# Mutating a nanobody against a DUF982 protein

The target is a DUF982 domain-containing protein from Rhizobiaceae, possibly a single domain of it, and the binder is a nanobody. Nothing here was tested at the bench: the structures and all effects on binding are computed predictions.

Target sequence: MSKWKTPVELTLDSTNHQTVHGPYAAAMLLMISWPTQNGKERERAERMCLKAVNERIDAADAREAFLSAIEEAGLTLESRGTDPLAA

Starting nanobody: QVQLQESGGGLVQAGGSLRLSCAASGTDFRIDAAGWYRQAPGKERELVAGIIGESATFYADSVKGRFTISRDNAKNTVYLQMNSLKPEDTAVYYCAVRAKPRYNSSNAASYWGQGTQVTVSS

Folding the sequences together gives this model.
């Protein structure tokens, strides 16, 4: 199963922190545990992650779609490897 | 609306096996994805095994090779076969599904069971 070299870290609510290592785990969060029921970026991310699980697209493209769904849902993205002073 | 009925939990000796069942009932739906989650006291709920569509499966590293998720579409039931059980598998196990109604496919929703206790004694 494809993995992302840089995992996506997010907070679903104040006590629920997730480290997402690839499109499969992302698809499960989007389909089963997402805080919103509707959203165009959520729907797109779900499709993209499923295509990446089936190796139809690059896992990196699915990662970008997942980040857009996180932004749409208003969730806190916790970046790793980013220099806070450079931001 | 979909209702989930979990069964198959209980007390088992280390090395033993259990088969959890999650029967989904309701009118005219399809299961798009299902997962078994577990939560031990003082820990966060974790995805143990997932199945997306008919056969795209996932297992947490701690259970890989010991647990098997499967589904029976005729019965709308999702299973977790748990072999070679260890005391650290002790937890409440939850079934969750994503279901899409056939009459209104844009209203897919997720549903959770109430949980079933699995206790593995050493």
């Amino acid at each position: 199963m494809s993995k992302w070299k840089t995992p996506v870290e997010l907070t679903l609510d104040s006590t629920n922190h997730q480290t997402v290592h690839g499109p499969y785990a992302a698809a499960m969060l989007l389909m089963i545990s997402w805080p919103t029921q509707n959203g165009k970026e959520r729907e797109r991310a779900e499709r993209m992650c499923l295509k990446a699980v089936n190796e139809r697209i690059d896992a990196a493209d699915a990662r970008e779609a997942f980040l857009s769904a996180i932004e749409e849902a208003g969730l806190t993205l916790e970046s790793r490897g980013t220099d806070p002073l450079a931001a | 609306q979909v209702q989930l009925q979990e069964s198959g939990g209980g007390l088992v000796q280390a090395g033993g096996s259990l088969r959890l069942s999650c029967a989904a009932s309701g009118t005219d739906f399809r299961i798009d994805a299902a997962g078994w989650y577990r939560q031990a006291p003082g820990k966060e709920r974790e995805l143990v095994a997932g199945i997306i569509g008919e056969s795209a499966t996932f297992y947490a590293d701690s259970v890989k090779g010991r647990f098997t998720i499967s589904r029976d579409n005729a019965k709308n039931t999702v299973y977790l076969q748990m072999n070679s059980l260890k005391p650290e598998d002790t937890a409440v196990y939850y079934c969750a599904v994503r279901a899409k109604p056939r009459y209104n496919s844009s209203n897919a929703a997720s549903y959770w069971g109430q949980g079933t206790q699995v206790t593995v004694s050493s």

Residues are numbered sequentially along each chain, without an antibody numbering scheme.

The starting design sits against a helical face of the target. In CDR2, Ile52 lies against target Tyr24, Met28, Met31 and Leu50, while Gly50, Ala56 and Phe58 make backbone hydrogen bonds to that tyrosine. Ala33 in CDR1 meets target Met31. From the framework, Leu47 covers target Met28, and Tyr37 and Trp112 cover target Ile32. In CDR3, Ser110 also contacts target Ile32, and Arg98 reaches target Met31 and Glu46.

Each design below mutates the current lead, the best design up to that point, and is compared with it.

Design 1. D32E, I52V, F58V and S110R come together. Asp32 grazes target Met31, Ile52 and Phe58 flank target Tyr24, and Ser110 hydrogen-bonds to the backbone of target Ile32. The design is expected to be a much weaker binder, and the model cannot place it reliably. Trimming two hydrophobic side chains while adding a bulky charge beside target Ile32 may be responsible, but the effects cannot be separated.

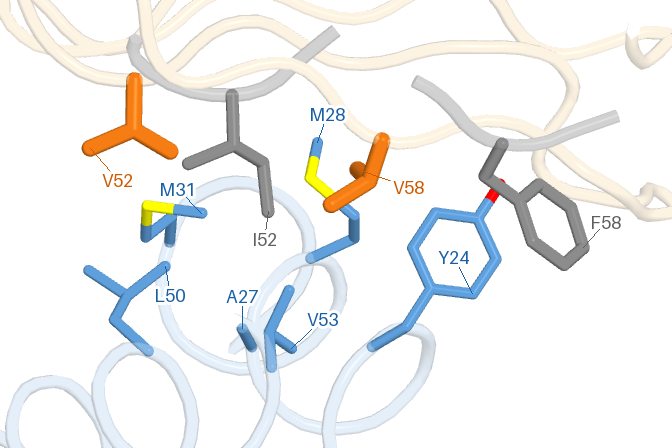
I52V and F58V near target Tyr24, Met28 and Met31, with old side chains in gray, new ones in orange and target residues in blue. These views use one predicted model apiece and draw its polar contacts as dashes; the text follows the consensus of the predictions, so the two can differ.

Design 2. A34L and G50V enlarge two small residues. Ala34 lightly contacts target Met28 and Ile32, and Gly50 bonds through its backbone to target Tyr24. Much weaker binding is expected, with no dependable pose. Where the binder's backbone runs this close to the target, there may be little room for a branched side chain.

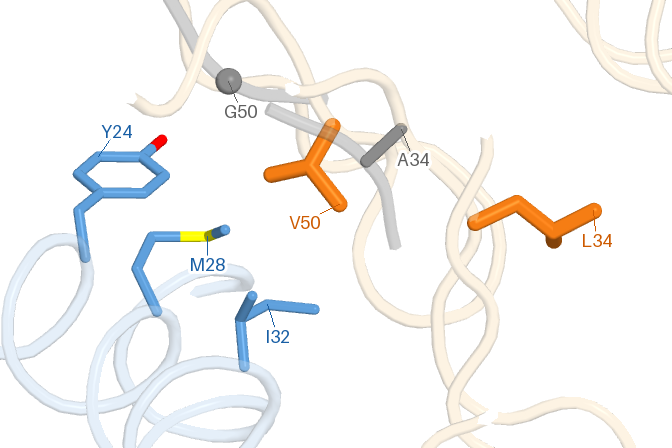
G50V and A34L beside target Tyr24, Met28 and Ile32.

Design 3. The mutations are G35R, I51R, T57N and A96Y. Gly35 skims target Met28 and Ile32, Ala96 skims Ile32 too, and Ile51 and Thr57 are at the edge of target Tyr24. This is expected to be a far weaker binder, and its placement is uncertain. Large side chains at 35 and 96 could crowd the hydrophobic patch, and the arginines could bury unpaired charge.

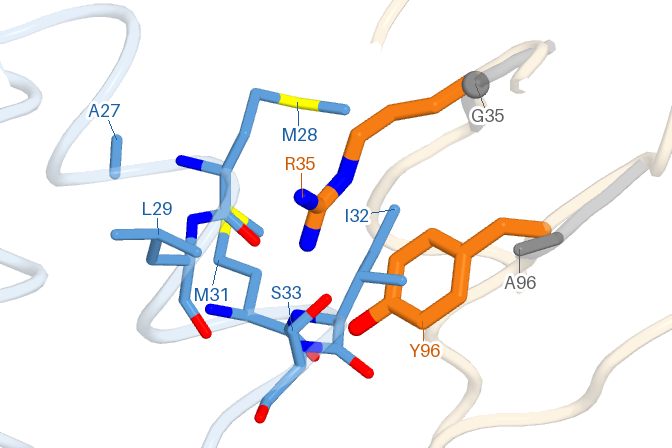
G35R and A96Y, overlaid on the lead's pose, near target Met28, Met31 and Ile32.

Design 4. I51V shortens a residue that only brushes target Tyr24. R98T replaces an arginine that lies against target Met31 and forms a salt bridge with target Glu46, close to the like charge of target Arg42. The prediction is a much weaker binder with no settled pose. Threonine is probably too short to cover the methionine and reach the glutamate, although I51V may contribute.

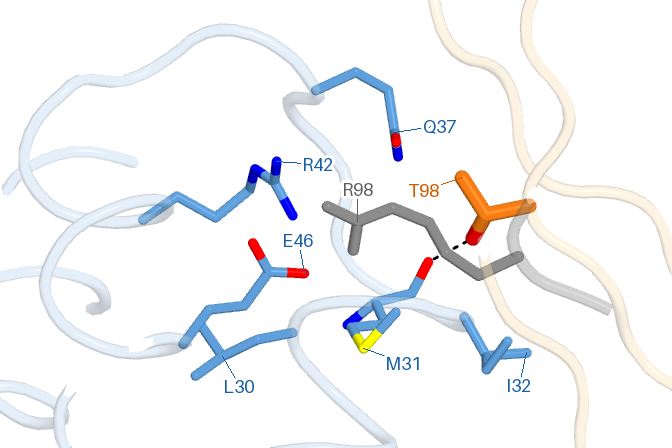
R98T with target Met31, Arg42 and Glu46.

Design 5. A96G and S106G remove side chains that make marginal contact with target Ile32 and Asn38, respectively. Expected binding is about the same, so the lead stays. Gly96 still grazes the isoleucine, and Gly106 has no lasting contact. Elsewhere, binder Glu44, Arg45 and Leu47 pick up target His17, Gln18 and Ala25, while Phe58 loses its hydrogen bond to target Tyr24. These shifts may offset one another.

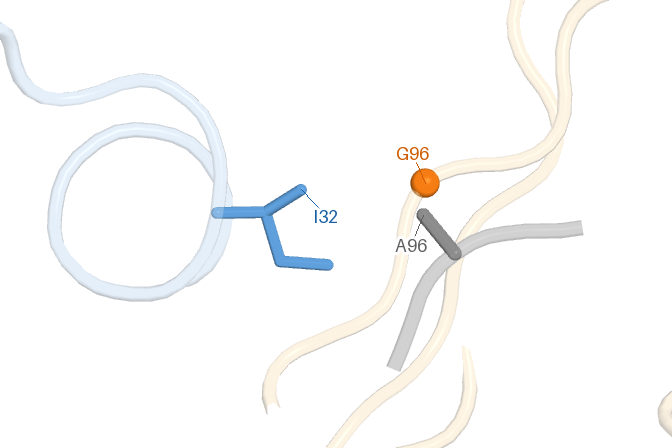
A96G next to target Ile32.

Design 6. I52G strips the side chain lying among target Tyr24, Met28, Met31 and Leu50, and R98K exchanges the partner of target Glu46 for another positive residue. A far weaker binder is expected, and no convincing complex emerges. Lysine preserves the charge, so the space left at 52 is the more obvious suspect, though neither mutation is tested alone.

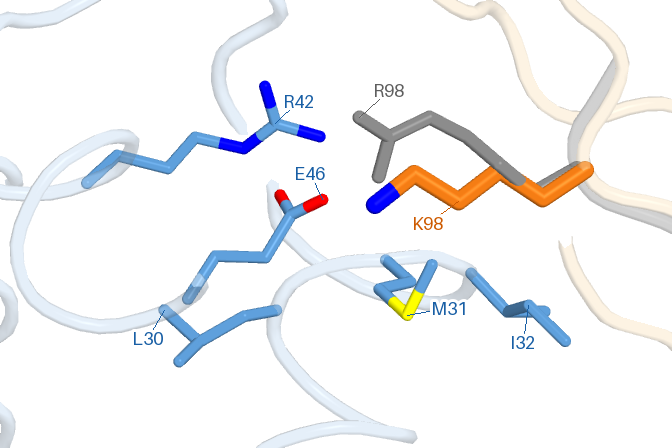
R98K, overlaid on the lead's pose, near target Met31, Arg42 and Glu46.

Design 7. R98Y replaces the arginine between target Met31, Arg42 and Glu46, and S110A removes the hydroxyl that bonds to the backbone of target Ile32. This design is expected to be a stronger binder and becomes the current lead. Tyr98 rests against target Met31 and Glu46 and hydrogen-bonds to the glutamate, while Ala110 keeps nonpolar contact with target Ile32. Tyrosine plausibly offers both a broad surface and a polar partner without putting positive charge near target Arg42, but the gain belongs to the pair.

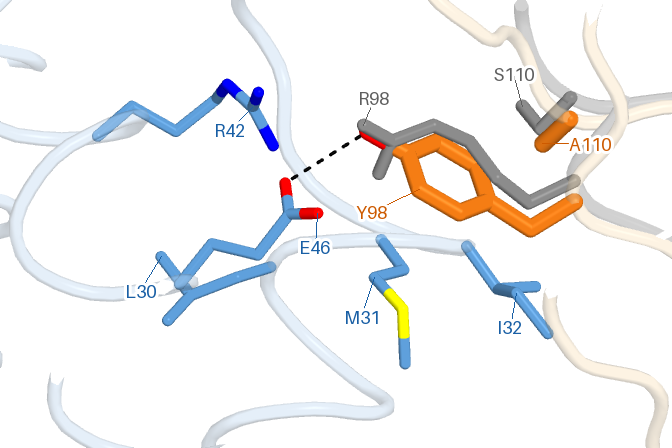
R98Y and S110A with target Met31, Ile32, Arg42 and Glu46.

Design 8. A34T and G50E alter the alanine that brushes target Met28 and the glycine bonded to target Tyr24. Binding is expected to be much weaker, and the model finds no trustworthy arrangement. Polar replacements fare as poorly as the hydrophobic ones in design 2, which suggests that size is the problem at one or both positions.

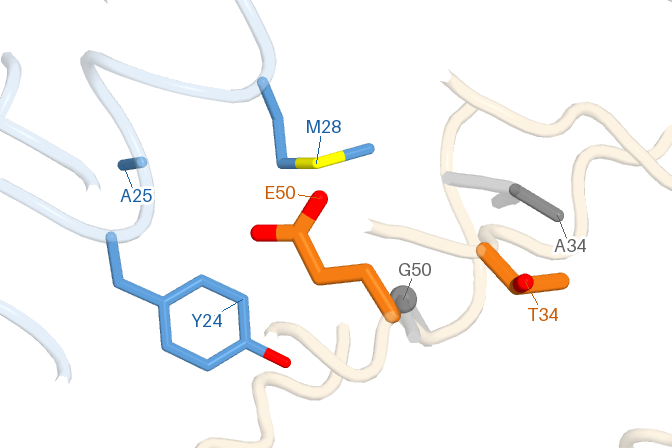
G50E and A34T beside target Tyr24, Ala25 and Met28.

Design 9. D32K and A56K introduce two lysines. In the lead, Asp32 has no persistent target contact, and Ala56 makes a backbone hydrogen bond to target Tyr24. The expectation is a stronger binder, and both mutations are carried forward. Lys56 retains the bond and lays its chain against target Val53, while Lys32 just reaches target Glu46. Added nonpolar contact and a charge that complements the glutamate could both help.

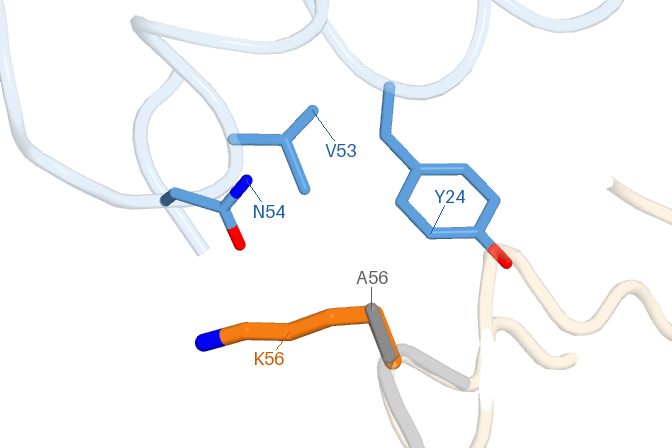
A56K with target Tyr24, Val53 and Asn54.

Design 10. A96G removes a methyl group that now rests on target Ile32, and Y98H puts a smaller ring where tyrosine meets target Met31 and Glu46. The result is expected to be a far weaker binder. Gly96 only grazes the isoleucine. His98 still contacts target Met31, adds a hydrogen bond to its backbone and bonds to target Glu46, but no longer lies snugly against the glutamate. Because A96G was tolerated in design 5, histidine is the likelier cause, although that was a different background. Hydrogen bonds alone seem insufficient here.

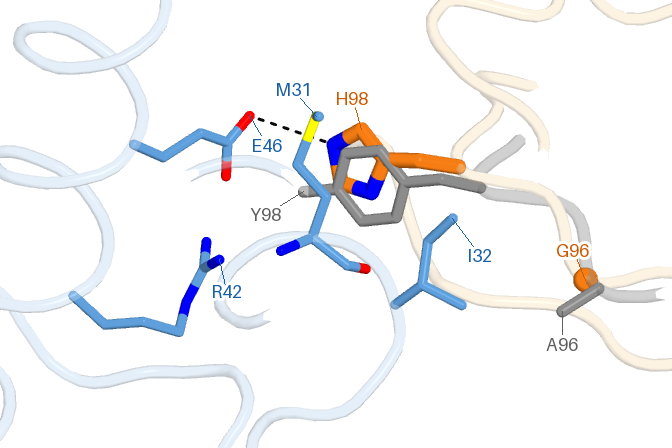
Y98H and A96G with target Met31, Ile32 and Glu46.

Design 11. K32G removes the lysine just within reach of target Glu46. I52Y places a large ring where isoleucine fits among target Tyr24, Met28, Met31 and Leu50. Much weaker binding is expected, and the pose is unresolved. Tyrosine may overfill a space that valine and glycine underfill, though the missing lysine could also matter.

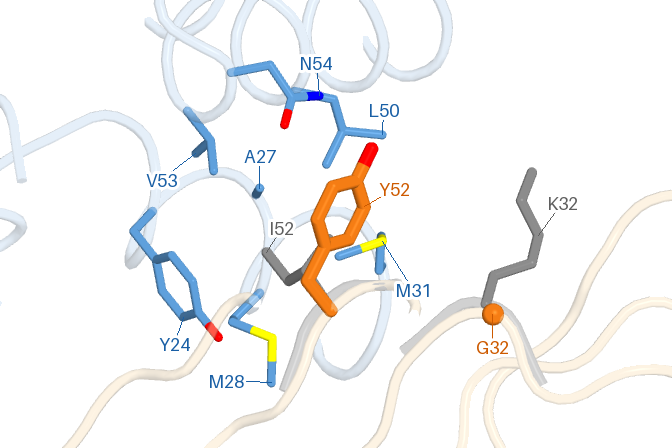
I52Y and K32G, overlaid on the lead's pose, near target Tyr24, Met28, Met31 and Leu50.

Design 12. This design combines A33L, G35S, A96P and Y98F. Ala33 and Tyr98 lie against target Met31, with the tyrosine also bonded to target Glu46, while Gly35 and Ala96 border target Ile32. It is expected to be a much weaker binder and cannot be docked with confidence. Phenylalanine lacks the hydroxyl for that bond, leucine and serine may crowd the interface, and proline may distort the backbone. Any of these could account for the loss.

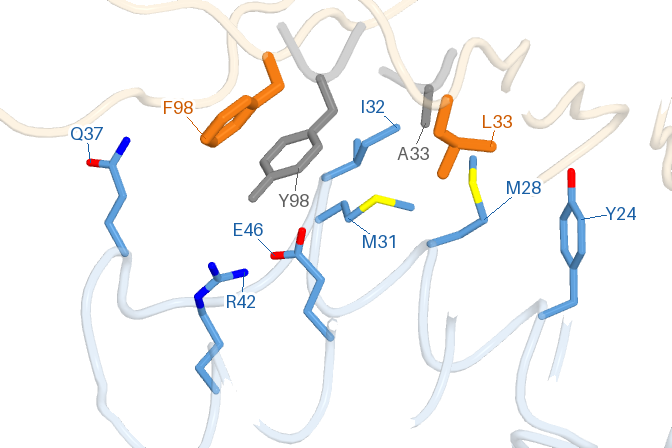
Y98F and A33L, overlaid on the lead's pose, near target Met28, Met31 and Glu46.

Design 13. F58L changes the ring resting on target Tyr24, and N107H replaces a hydrogen-bond partner of target Asn38. No real change in binding is expected, and the lead is kept. Leu58 contacts the tyrosine and makes a backbone hydrogen bond to it, while His107 leans on the asparagine without bonding. Neither the aromatic ring at 58 nor the bond at 107 appears essential.

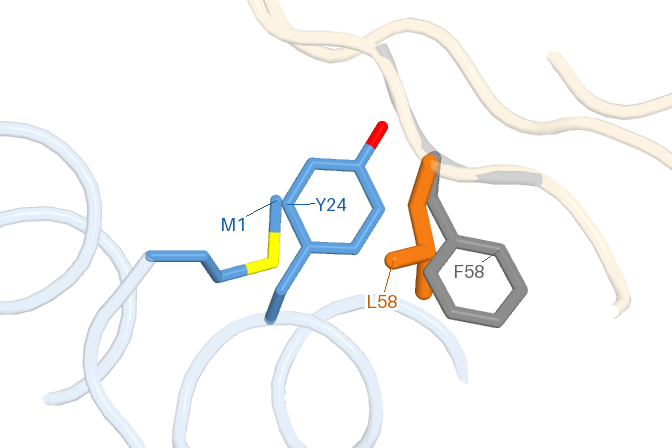
F58L with target Met1 and Tyr24.

Design 14. F58G comes with three CDR3 mutations, N104T, N107P and A109R. Phe58 lies against target Tyr24, Asn104 has no regular contact, Asn107 bonds to target Asn38, and Ala109 brushes target Gln37. Expected to be a stronger binder, this design takes over as the current lead with all four mutations. Gly58 trades side-chain contact for a backbone hydrogen bond to the tyrosine. Thr104 stays clear of the target, and Pro107 and Arg109 only skim target Asn38 and Gln37. The contacts do not readily explain the gain, since Leu58 made that bond too. A change in loop shape or stiffness is possible.

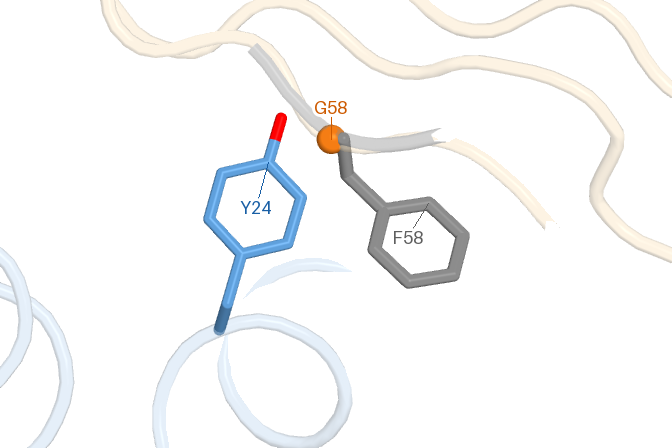
F58G beside target Tyr24.

Design 15. The mutations are I51V, I52V, R109T and A110D. Ile51 grazes target Tyr24, Ile52 fills the hydrophobic patch beside it, Arg109 brushes target Gln37, and Ala110 rests on target Ile32. A much weaker binder is expected, and it adopts a different pose. Val52 now meets target Leu29 and Ile32, with Val51 also near that isoleucine. Thr109 bonds to target Lys3, and Asp110 skims target Met1, Lys3, Tyr24 and Ala25. A smaller side chain at 52 and a charge at 110 may together disfavor the original fit.

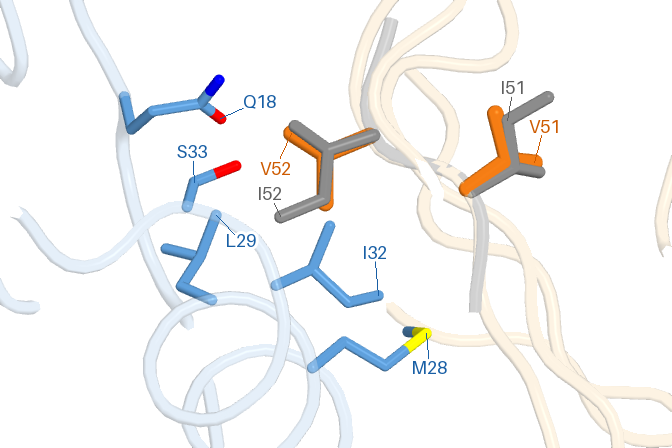
I52V and I51V near target Met28, Leu29 and Ile32, with the lead overlaid on the variant's pose.

Design 16. T57I changes a residue in slight contact with target Met1 and Tyr24, and S106A changes one with no stable contact. The design is expected to bind about as well as the lead, which stays. Ile57 and Ala106 repeat the old contact pattern, suggesting that both positions are peripheral.

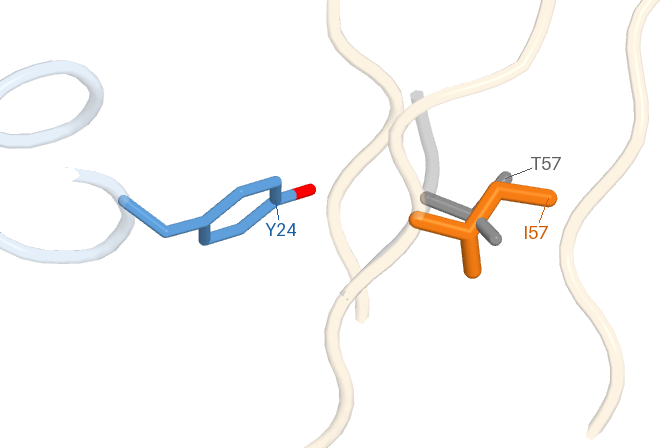
T57I beside target Tyr24.

Design 17. T57I, at the edge of target Met1 and Tyr24, is now paired with K56N. Lys56 bonds through its backbone to that tyrosine and lies along target Val53. This one is expected to be a weaker binder. Ile57 remains marginal, while Asn56 keeps both interactions and even adds a hydrogen bond to target Asn54. Since T57I seemed harmless in design 16, K56N is the probable cause. The contacts do not show why, but lysine's longer chain or its charge may be worth more than an exposed hydrogen bond.

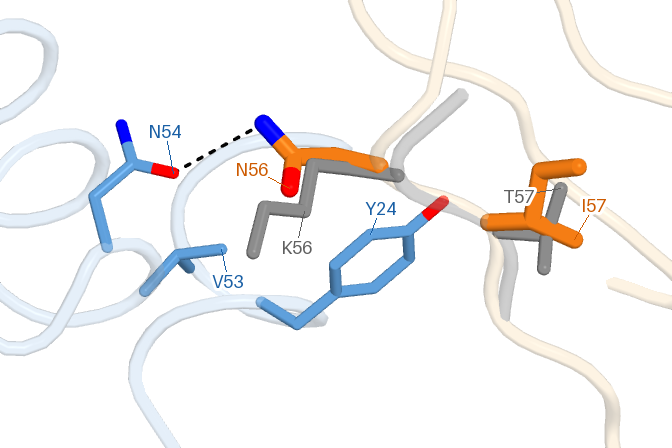
K56N and T57I with target Tyr24, Val53 and Asn54.

Design 18. S105G and S106A replace two CDR3 serines that make no sustained contact with the target. Expected binding is essentially unchanged, and neither mutation is kept. The new residues also stay clear of the target, so this part of the loop probably tolerates small substitutions.

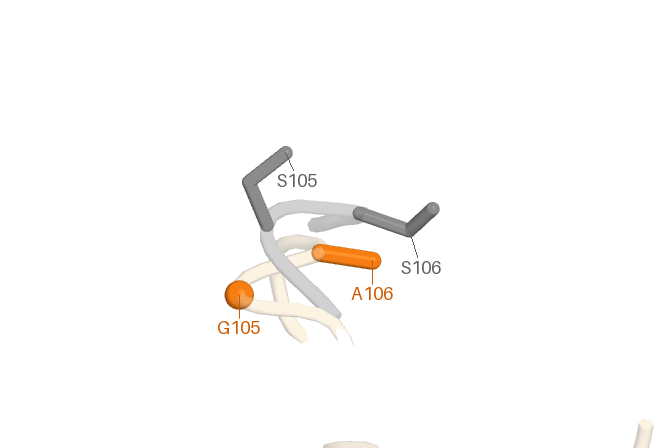
S105G and S106A, with no target residue near enough to be drawn.

The best design overall is design 14, which carries D32K, A56K, F58G, R98Y, N104T, N107P, A109R and S110A. It is expected to be a much stronger binder than the start, and its interface is modelled with confidence. In this final model, Lys32 forms a salt bridge with target Glu46, and framework Glu44 contacts target Asn16 and hydrogen-bonds to the backbone of target His17.

Final nanobody: QVQLQESGGGLVQAGGSLRLSCAASGTDFRIKAAGWYRQAPGKERELVAGIIGESKTGYADSVKGRFTISRDNAKNTVYLQMNSLKPEDTAVYYCAVYAKPRYTSSPARAYWGQGTQVTVSS

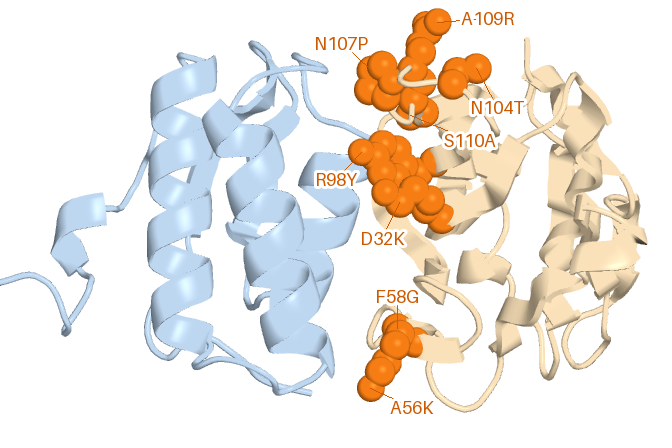
The whole final complex, with the target in pale blue, the binder in pale orange and side chains that differ from the start as orange spheres.

The predictions favor a close, largely nonpolar fit over target Tyr24, Met28, Met31, Ile32 and Leu50. Binder Ile52 is central, supported by Ala33, Tyr37, Leu47, Ala110 and Trp112. Backbone hydrogen bonds from binder positions 50, 56 and 58 hold target Tyr24, and position 58 needs no side chain. Toward the rim, the predictions favor tyrosine at 98 to span target Met31 and Glu46, lysine at 32 near that glutamate, and lysine at 56 along target Val53. Binder positions 57, 105 and 106 tolerate modest changes.

The predictions disfavor resizing binder Ile52, enlarging the small residues at 33, 34, 35, 50 and 96, placing a charge at 110, or swapping Tyr98 for another ring. These warnings all come from combined mutations, so they are firmer as a pattern than for any single position. Above all, the predictions favor preserving the snug hydrophobic fit, which an extra hydrogen bond does not reliably replace.